Substitutions in a nanobody directed against the porin MspA

The nanobody covered a stretch of β-strands and adjoining loops on MspA, a porin of Mycolicibacterium smegmatis. This surface combined hydrophobic side chains, small polar residues and several carboxylates. All structures were modelled, and every statement about binding rested on a computed assessment of the interface, with nothing measured.

Target sequence: GLDNELSLVDGQDRTLTVQQWDTFLNGVFPLDRNRLTREWFHSGRAKYIVAGPGADEFEGTLELGYQIGFPWSLGVGINFSYTTPNILIDDGDITAPPFGLNSVITPNLFPGVSISADLGNGPGIQEVATFSVDVSGAEGGVAVSNAHGTVTGAAGGVLLRPFARLIASTGDSVTTYGEPWNMN

Starting nanobody sequence: DVQLVESGGGLVQAGGSLRLSCAASGFSSGLSTMYWGRQAPGKGREWVSGIIGYEGNIAYASSVKGRFTISRDNAKNTLYLQMNNLKPEDTALYYCAKPRLRNPELYEYWGQGTQVTVSS

Co-folded model of the target and the binder:
Amino acid sequence: GLDNELSLVDGQDRTLTVQQWDTFLNGVFPLDRNRLTREWFHSGRAKYIVAGPGADEFEGTLELGYQIGFPWSLGVGINFSYTTPNILIDDGDITAPPFGLNSVITPNLFPGVSISADLGNGPGIQEVATFSVDVSGAEGGVAVSNAHGTVTGAAGGVLLRPFARLIASTGDSVTTYGEPWNMN
Amino acid sequence: DVQLVESGGGLVQAGGSLRLSCAASGFSSGLSTMYWGRQAPGKGREWVSGIIGYEGNIAYASSVKGRFTISRDNAKNTLYLQMNNLKPEDTALYYCAKPRLRNPELYEYWGQGTQVTVSS
């Protein structure tokens, strides 16, 4: 079902809505058994909807990623790593297999490569976009299945929440955040 | 119309450097997600490096990490690939690509490519 959404009315009187659906996020015991490593798997859907004048001609960008909060780092900063196994097109048809997903693989945008980001040295909140695609038309969506991520080098509690963001070509943007997950 | 035009390829000896450029036009959202790929003779396409989204997170294939640097200049709508310490196995047609979703279809815009040839 729908987990979270946010809307705004832009400067062209269009209502921009971004949504997250069917979010599954589960931490696992890290394979390297390092207490400073947090590891998770994530499945979920992100959708956008545009209503109002010229909605069918909407152009923008749909992004997925994580917001990561941490109080401390150990010297050299915090490393983020992410591997995307599959991205599916979400056509919204929930009455037939694959139940709102097209079985179309994104053509090797990031085919199993690791995205590594240095999240800096200071405490705070960092965001990492792990998928981003230009979109056009009044609606669209994508699904991620069994995405795999890690964060290494963080002392203390780490909070993780998935986000979805719609950025209009006009510069207006709207972001919706999922529930924070404590990765301890 | 969306267009991607690569340039900067050429013949270079092993250990040398080249800088590739990809000029993009026809995009209203700027240079969000773009990537470089390459295709060696007789082989399939290989993903090389990409910049993800407006935030600009960067990824590299393991075969080029440490030697290649991707960057972009949004004011010029241009994506770059600085290639250092080139090896004969880097010989390929290099192209830039930009994905686009027009629900329910995902497709990619491709440039025609620029040839890089690395001699021993």

Residues were numbered sequentially along each chain, without an antibody numbering scheme. Each round was made from, and compared with, the parent sequence, meaning the best design up to that point. All substitutions were in the binder.

Round 1. L101->I, R102->K and P104->G were combined in CDR3. L101 had packed against target I89, V133 and V135 while its backbone paired with target D134 and S136; R102 had grazed target S136, and P104 had rested on target D91. The modelled interface was essentially unchanged, and the parent sequence was kept. I101 preserved the backbone pairing but lost target V135, while K102 and G104 made only marginal contact. The pairing apparently accommodated either aliphatic isomer.

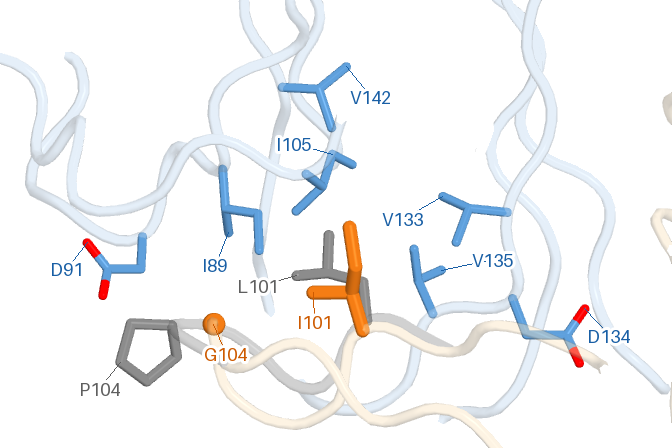
L101->I and P104->G are shown with old side chains in gray, new ones in orange, and target residues, including I89, D91, V133 and V135, in blue. These views use one predicted model apiece and draw its polar contacts as dashes; the discussion ignores those that don't recur across predictions.

Round 2. G53->N in CDR2 was paired with L101->I. G53 had scarcely reached target E63 and S132, and L101 had lain against target I89, V133 and V135. The pair was computed to be slightly favorable and was carried forward. N53 packed on target A129 and hydrogen-bonded to its backbone, a role that binder N57 gave up, while I101 behaved as before. The asparagine was a plausible source of the small gain, although it was not tested alone.

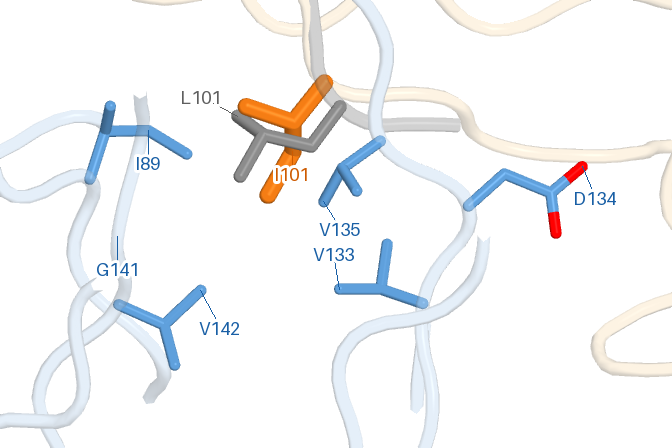
L101->I is shown among target I89, V133, D134 and V135.

Round 3. Y54->W replaced a CDR2 tyrosine that had packed on target T61 and I167 and bonded through its backbone to target E63 and S132. The modelled interface deteriorated, and the tyrosine stayed. W54 touched target I167 and hydrogen-bonded to target E63, but the contacts with T61 and S132 disappeared, as did hydrogen bonds from binder S28 and S29. The larger ring may have shifted the neighboring CDR1 loop.

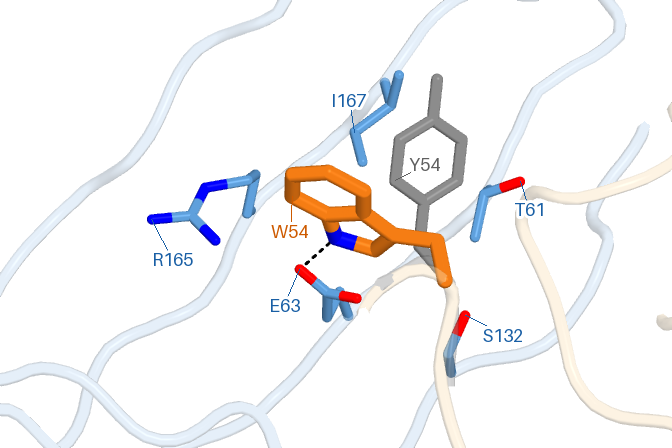
Y54->W is shown beside target T61, E63, S132 and I167.

Round 4. Y54->R, E55->Q and P99->D were introduced together. Y54 had rested on target T61 and I167, E55 had formed a salt bridge with target R165 while lying near target E63, and P99 had packed on target L109. The modelled interface improved, and all three entered the parent sequence. R54 kept the I167 contact and formed a salt bridge with target E63, despite approaching the positive R165. Q55 bonded to the backbone of target A129, whereas D99 made little contact. Better charge matching around target E63 was a reasonable explanation, but the individual contributions could not be separated.

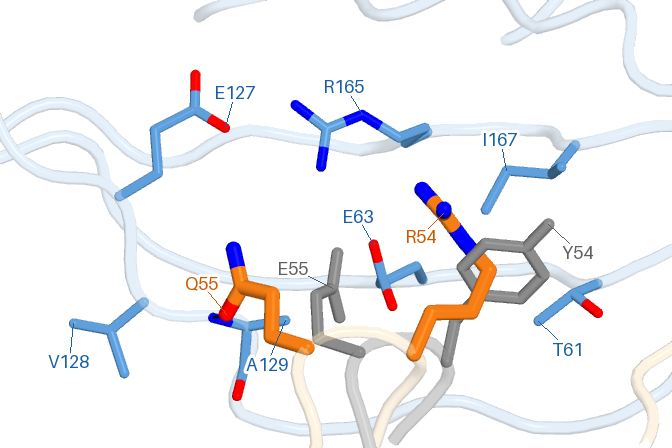
Y54->R and E55->Q are shown with target E63, E127, A129, R165 and I167.

Round 5. I101->F put an aromatic ring where isoleucine had contacted target I89, I105 and V133. This was computed to be unfavorable and was not retained. F101 maintained the backbone pairing and the I89 contact, but left I105 and V133 for target D90, D91, V135 and G140. The ring probably fitted the aliphatic site poorly and settled in more polar surroundings, so touching more residues brought no benefit.

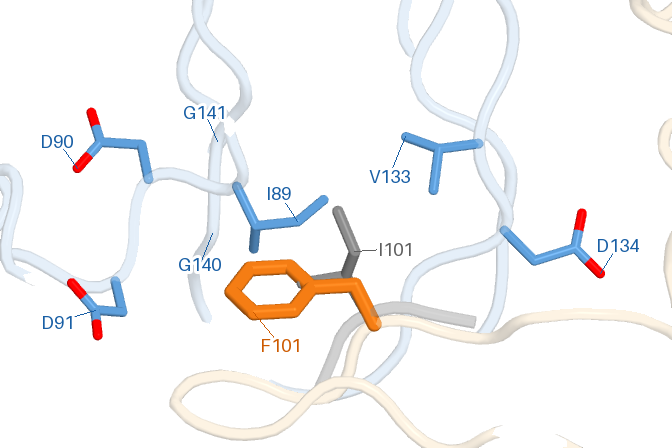
I101->F is shown with target I89, D90, D91, V133 and G140.

Round 6. F27->V, R54->M and K98->A altered all three CDRs. F27 had only brushed target D134, while R54 and K98 had formed salt bridges with target E63 and D134, respectively. The modelled interface deteriorated sharply, and the variant was dropped. The binder could not be placed reliably, leaving no new contacts to interpret. Removing positive partners of the target carboxylates was a likely cause, though the loss of F27 might also have disturbed CDR1.

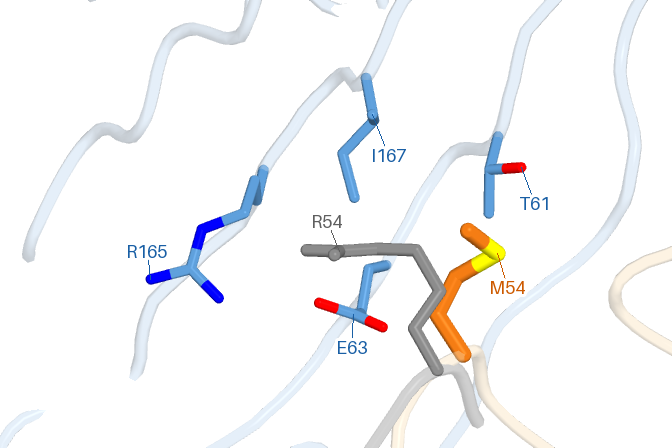
R54->M is shown near target T61, E63, R165 and I167.

Round 7. N57->I changed a CDR2 residue that had made only glancing contact with target A117, V128 and A129. The substitution was computed to be favorable and joined the parent sequence. I57 packed on target I115, and binder I52 gained contact with target T130. An underused polar group had thus given way to a hydrophobic one, which presumably helped to bury the target isoleucine.

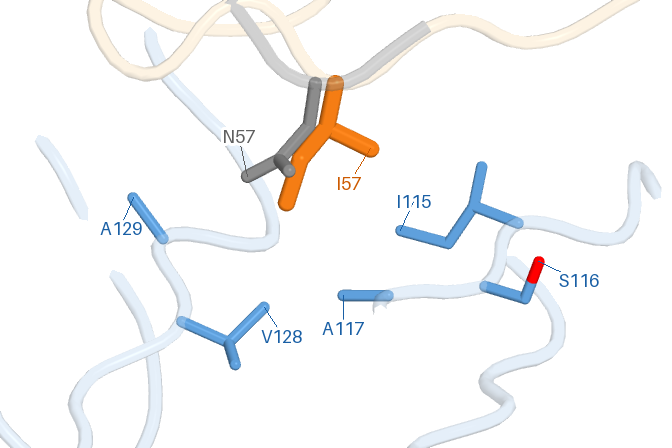
N57->I is shown alongside target I115, A117, V128 and A129.

Round 8. S29->F replaced a CDR1 serine that had hydrogen-bonded to target D134. It was computed to be strongly unfavorable, and serine was kept. No dependable binding geometry emerged. Phenylalanine lacks a hydroxyl and needs far more room, so either the missing bond or crowding could have been responsible.

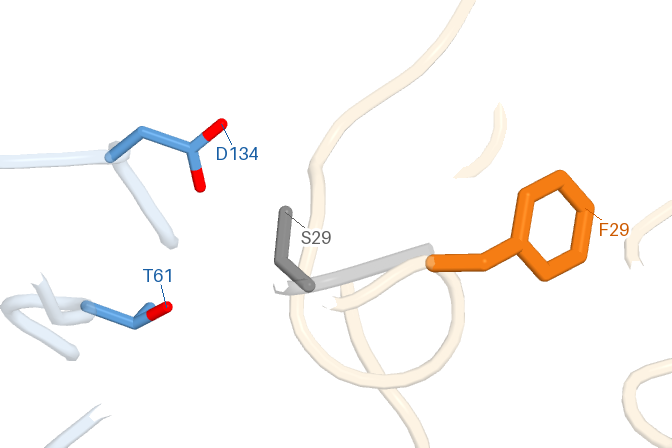
S29->F is shown with target T61 and D134.

Round 9. D99->N and R100->K modified adjacent CDR3 residues. In the parent sequence, D99 had packed on target P107 and bonded to the backbone of target N108, and R100 had lain along target D134 and V135. The computed effect was neutral, and neither was adopted. N99 still engaged P107 and N108, while K100 kept the arginine's packing and added a salt bridge to target E59. The similar side chains seemed to fill similar roles, and the extra ion pair gave no evident advantage.

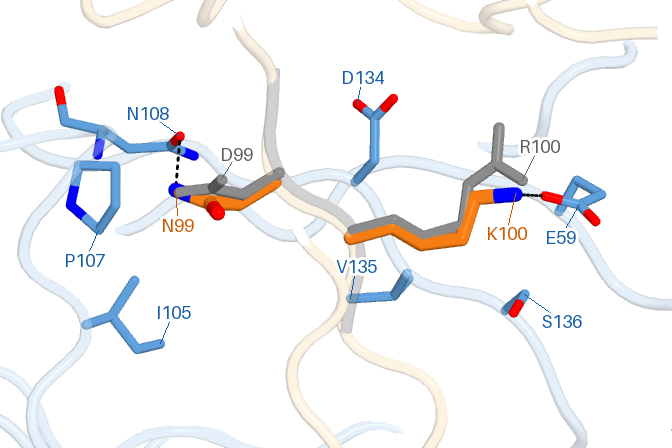
D99->N and R100->K are shown with target E59, P107, N108, D134 and V135.

Round 10. D99->N was combined with N103->D. D99 had contacted target P107 and N108, and N103 had packed on target D91 and G140. The modelled interface deteriorated, so the parent sequence stood. N99 moved onto target L109 and F110, while D103 kept its packing but brought a negative charge close to target D91 and E139. Because D99->N had been tolerated in round 9, repulsion at position 103 was the likelier cause, although it was not isolated.

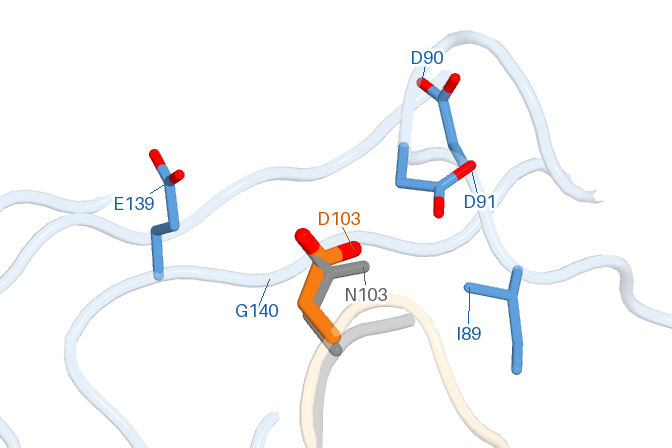
N103->D is shown beside target D90, D91, E139 and G140.

Round 11. T33->S removed a methyl group from a CDR1 residue that had packed on target S132. The modelled interface neither improved nor deteriorated appreciably, and threonine remained. S33 kept the packing and hydrogen-bonded to both the side chain and backbone of S132, while binder I52 lost contact with target I115 and T130. These gains and losses may have offset each other.

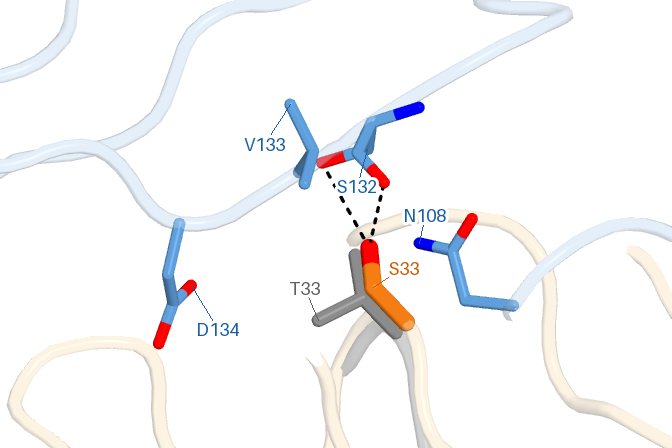
T33->S is shown with target N108, S132, V133 and D134.

Round 12. I57->E, A59->Y and I101->W were made together. I57 had packed on target I115, A59 had lain at the fringe of target L109 and V113 to I115, and I101 had contacted target I89 and V133. The combination was computed to be highly unfavorable and was discarded. The predicted placement was too uncertain for contacts to be assigned. A charge beside target I115 and a large ring at binder position 101 both ran against the preferences seen in rounds 7 and 5, but the tyrosine could also have contributed.

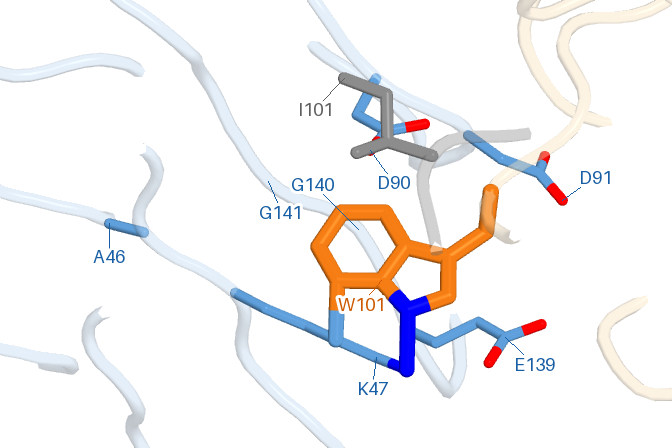
I101->W is shown near target D90, D91, E139 and G140, with the previous binder superimposed on the new pose.

Round 13. N53->T exchanged the asparagine that had packed on target A129 and bonded to its backbone. The modelled interface deteriorated, and N53 was retained. T53 packed along target A129, T130 and F131 without that hydrogen bond, and binder Q55 lost its bond to the backbone of target E127. The shorter, branched side chain probably could not reach the target backbone as the amide had.

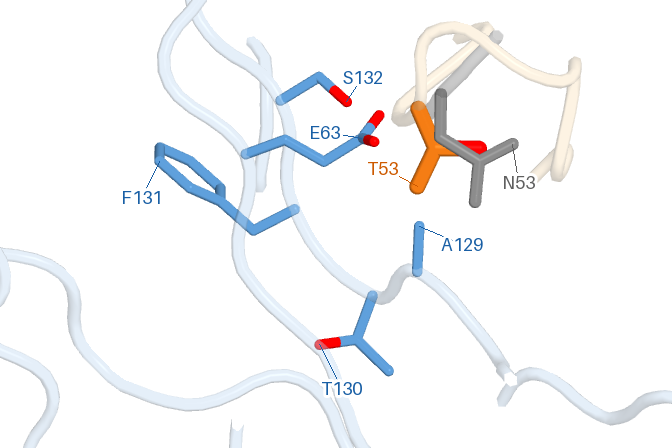
N53->T is shown against target A129, T130, F131 and S132.

Round 14. T33->A accompanied D99->N and R100->K. T33 had touched target S132, D99 target P107 and N108, and R100 target D134 and V135. Little net change was computed, and the parent sequence was left as it was. A33 still packed on S132, N99 shifted to target L109, and K100 again paired with target E59. In this combination, neither the hydroxyl at binder position 33 nor the hydrogen bond from position 99 appeared essential.

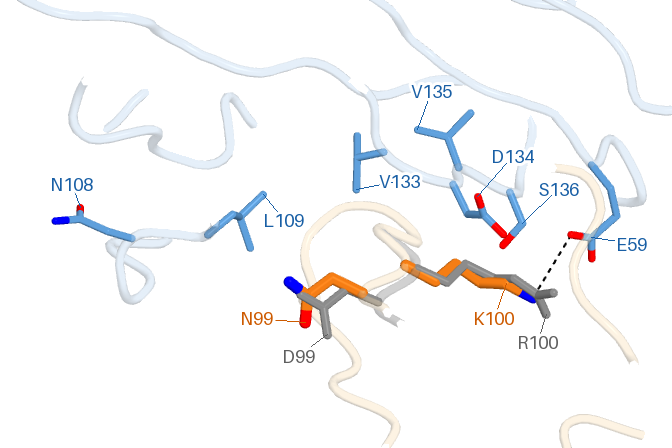
R100->K and D99->N are shown with target E59, N108, L109 and D134.

Round 15. I52->Y enlarged a CDR2 residue that had sat among target L109, I115 and T130. The modelled interface deteriorated markedly, and the substitution was rejected. Y52 kept the L109 contact and bonded to the backbone of target N108, but left I115 and T130. Binder S29, T33 and Y35 also lost their contacts with target D134, S132 and N108, respectively. The site seemed to suit a compact hydrophobic group, with the ring unsettling CDR1 as well.

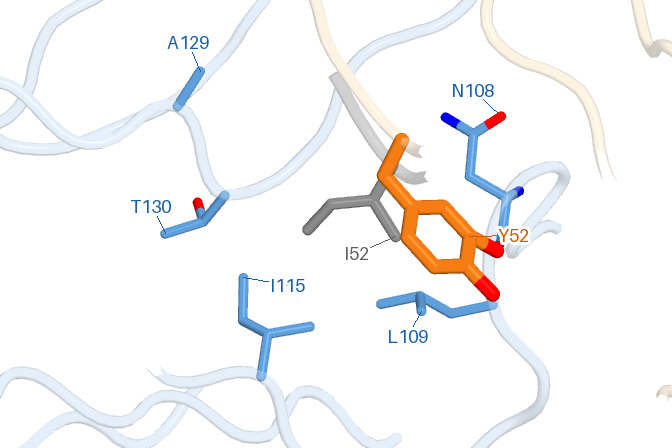
I52->Y is shown among target N108, L109, I115 and T130.

Round 16. D99->P and P104->G changed CDR3 residues that had contacted target P107 and N108, and target D91, respectively. The pair was computed to be unfavorable and was not kept. P99 packed on target L109, and G104 formed a backbone hydrogen bond with target E139. The contacts did not readily explain the result, since a similar shift to L109 had been tolerated in round 14, as had P104->G in round 1. Altered loop flexibility was one possibility.

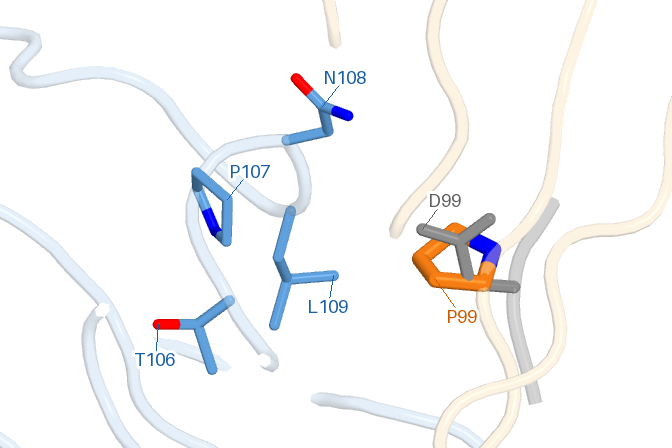
D99->P is shown beside target T106, P107, N108 and L109.

The best design was the one obtained in round 7, carrying G53->N, Y54->R, E55->Q, N57->I, P99->D and L101->I. Its interface was predicted with confidence and was computed to be far more favorable than that of the starting nanobody.

Final nanobody sequence: DVQLVESGGGLVQAGGSLRLSCAASGFSSGLSTMYWGRQAPGKGREWVSGIINRQGIIAYASSVKGRFTISRDNAKNTLYLQMNNLKPEDTALYYCAKDRIRNPELYEYWGQGTQVTVSS

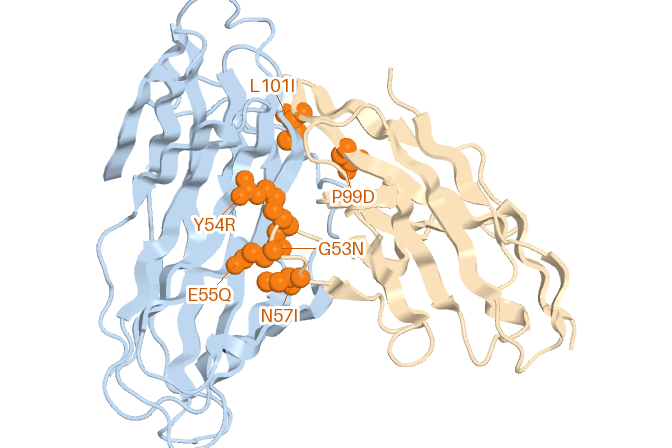
The whole final complex is shown with the target in pale blue, the binder in pale orange, and side chains that differ from the start as orange spheres.

Overall, the predictions favored compact aliphatic side chains on the target's hydrophobic patches: binder I52 and I57 around target I115, and isoleucine or leucine at position 101 against target I89 and V133. Binder W47 covered target L109, F110 and V113 but was never varied. Hydrogen bonds to the target backbone complemented this packing, through the amides of binder N53 and Q55 along target E127 to A129 and the main chain of binder residue 101 at target D134 and S136.

Near the target's carboxylates, the predictions favored positive or neutral polar residues, namely binder R54 near target E63, S29 and K98 at target D134, and N103 beside target D91, although most of this evidence came from combined substitutions. Binder position 33 tolerated small residues, position 99 aspartate or asparagine, and position 100 arginine or lysine. The models argued against bulkier aromatic rings at binder positions 29, 52, 54 and 101 and against threonine at 53. With less certainty, they also disfavored acidic residues at 57 and 103, the joint loss of positive charge at 54 and 98, and proline at 99 combined with glycine at 104.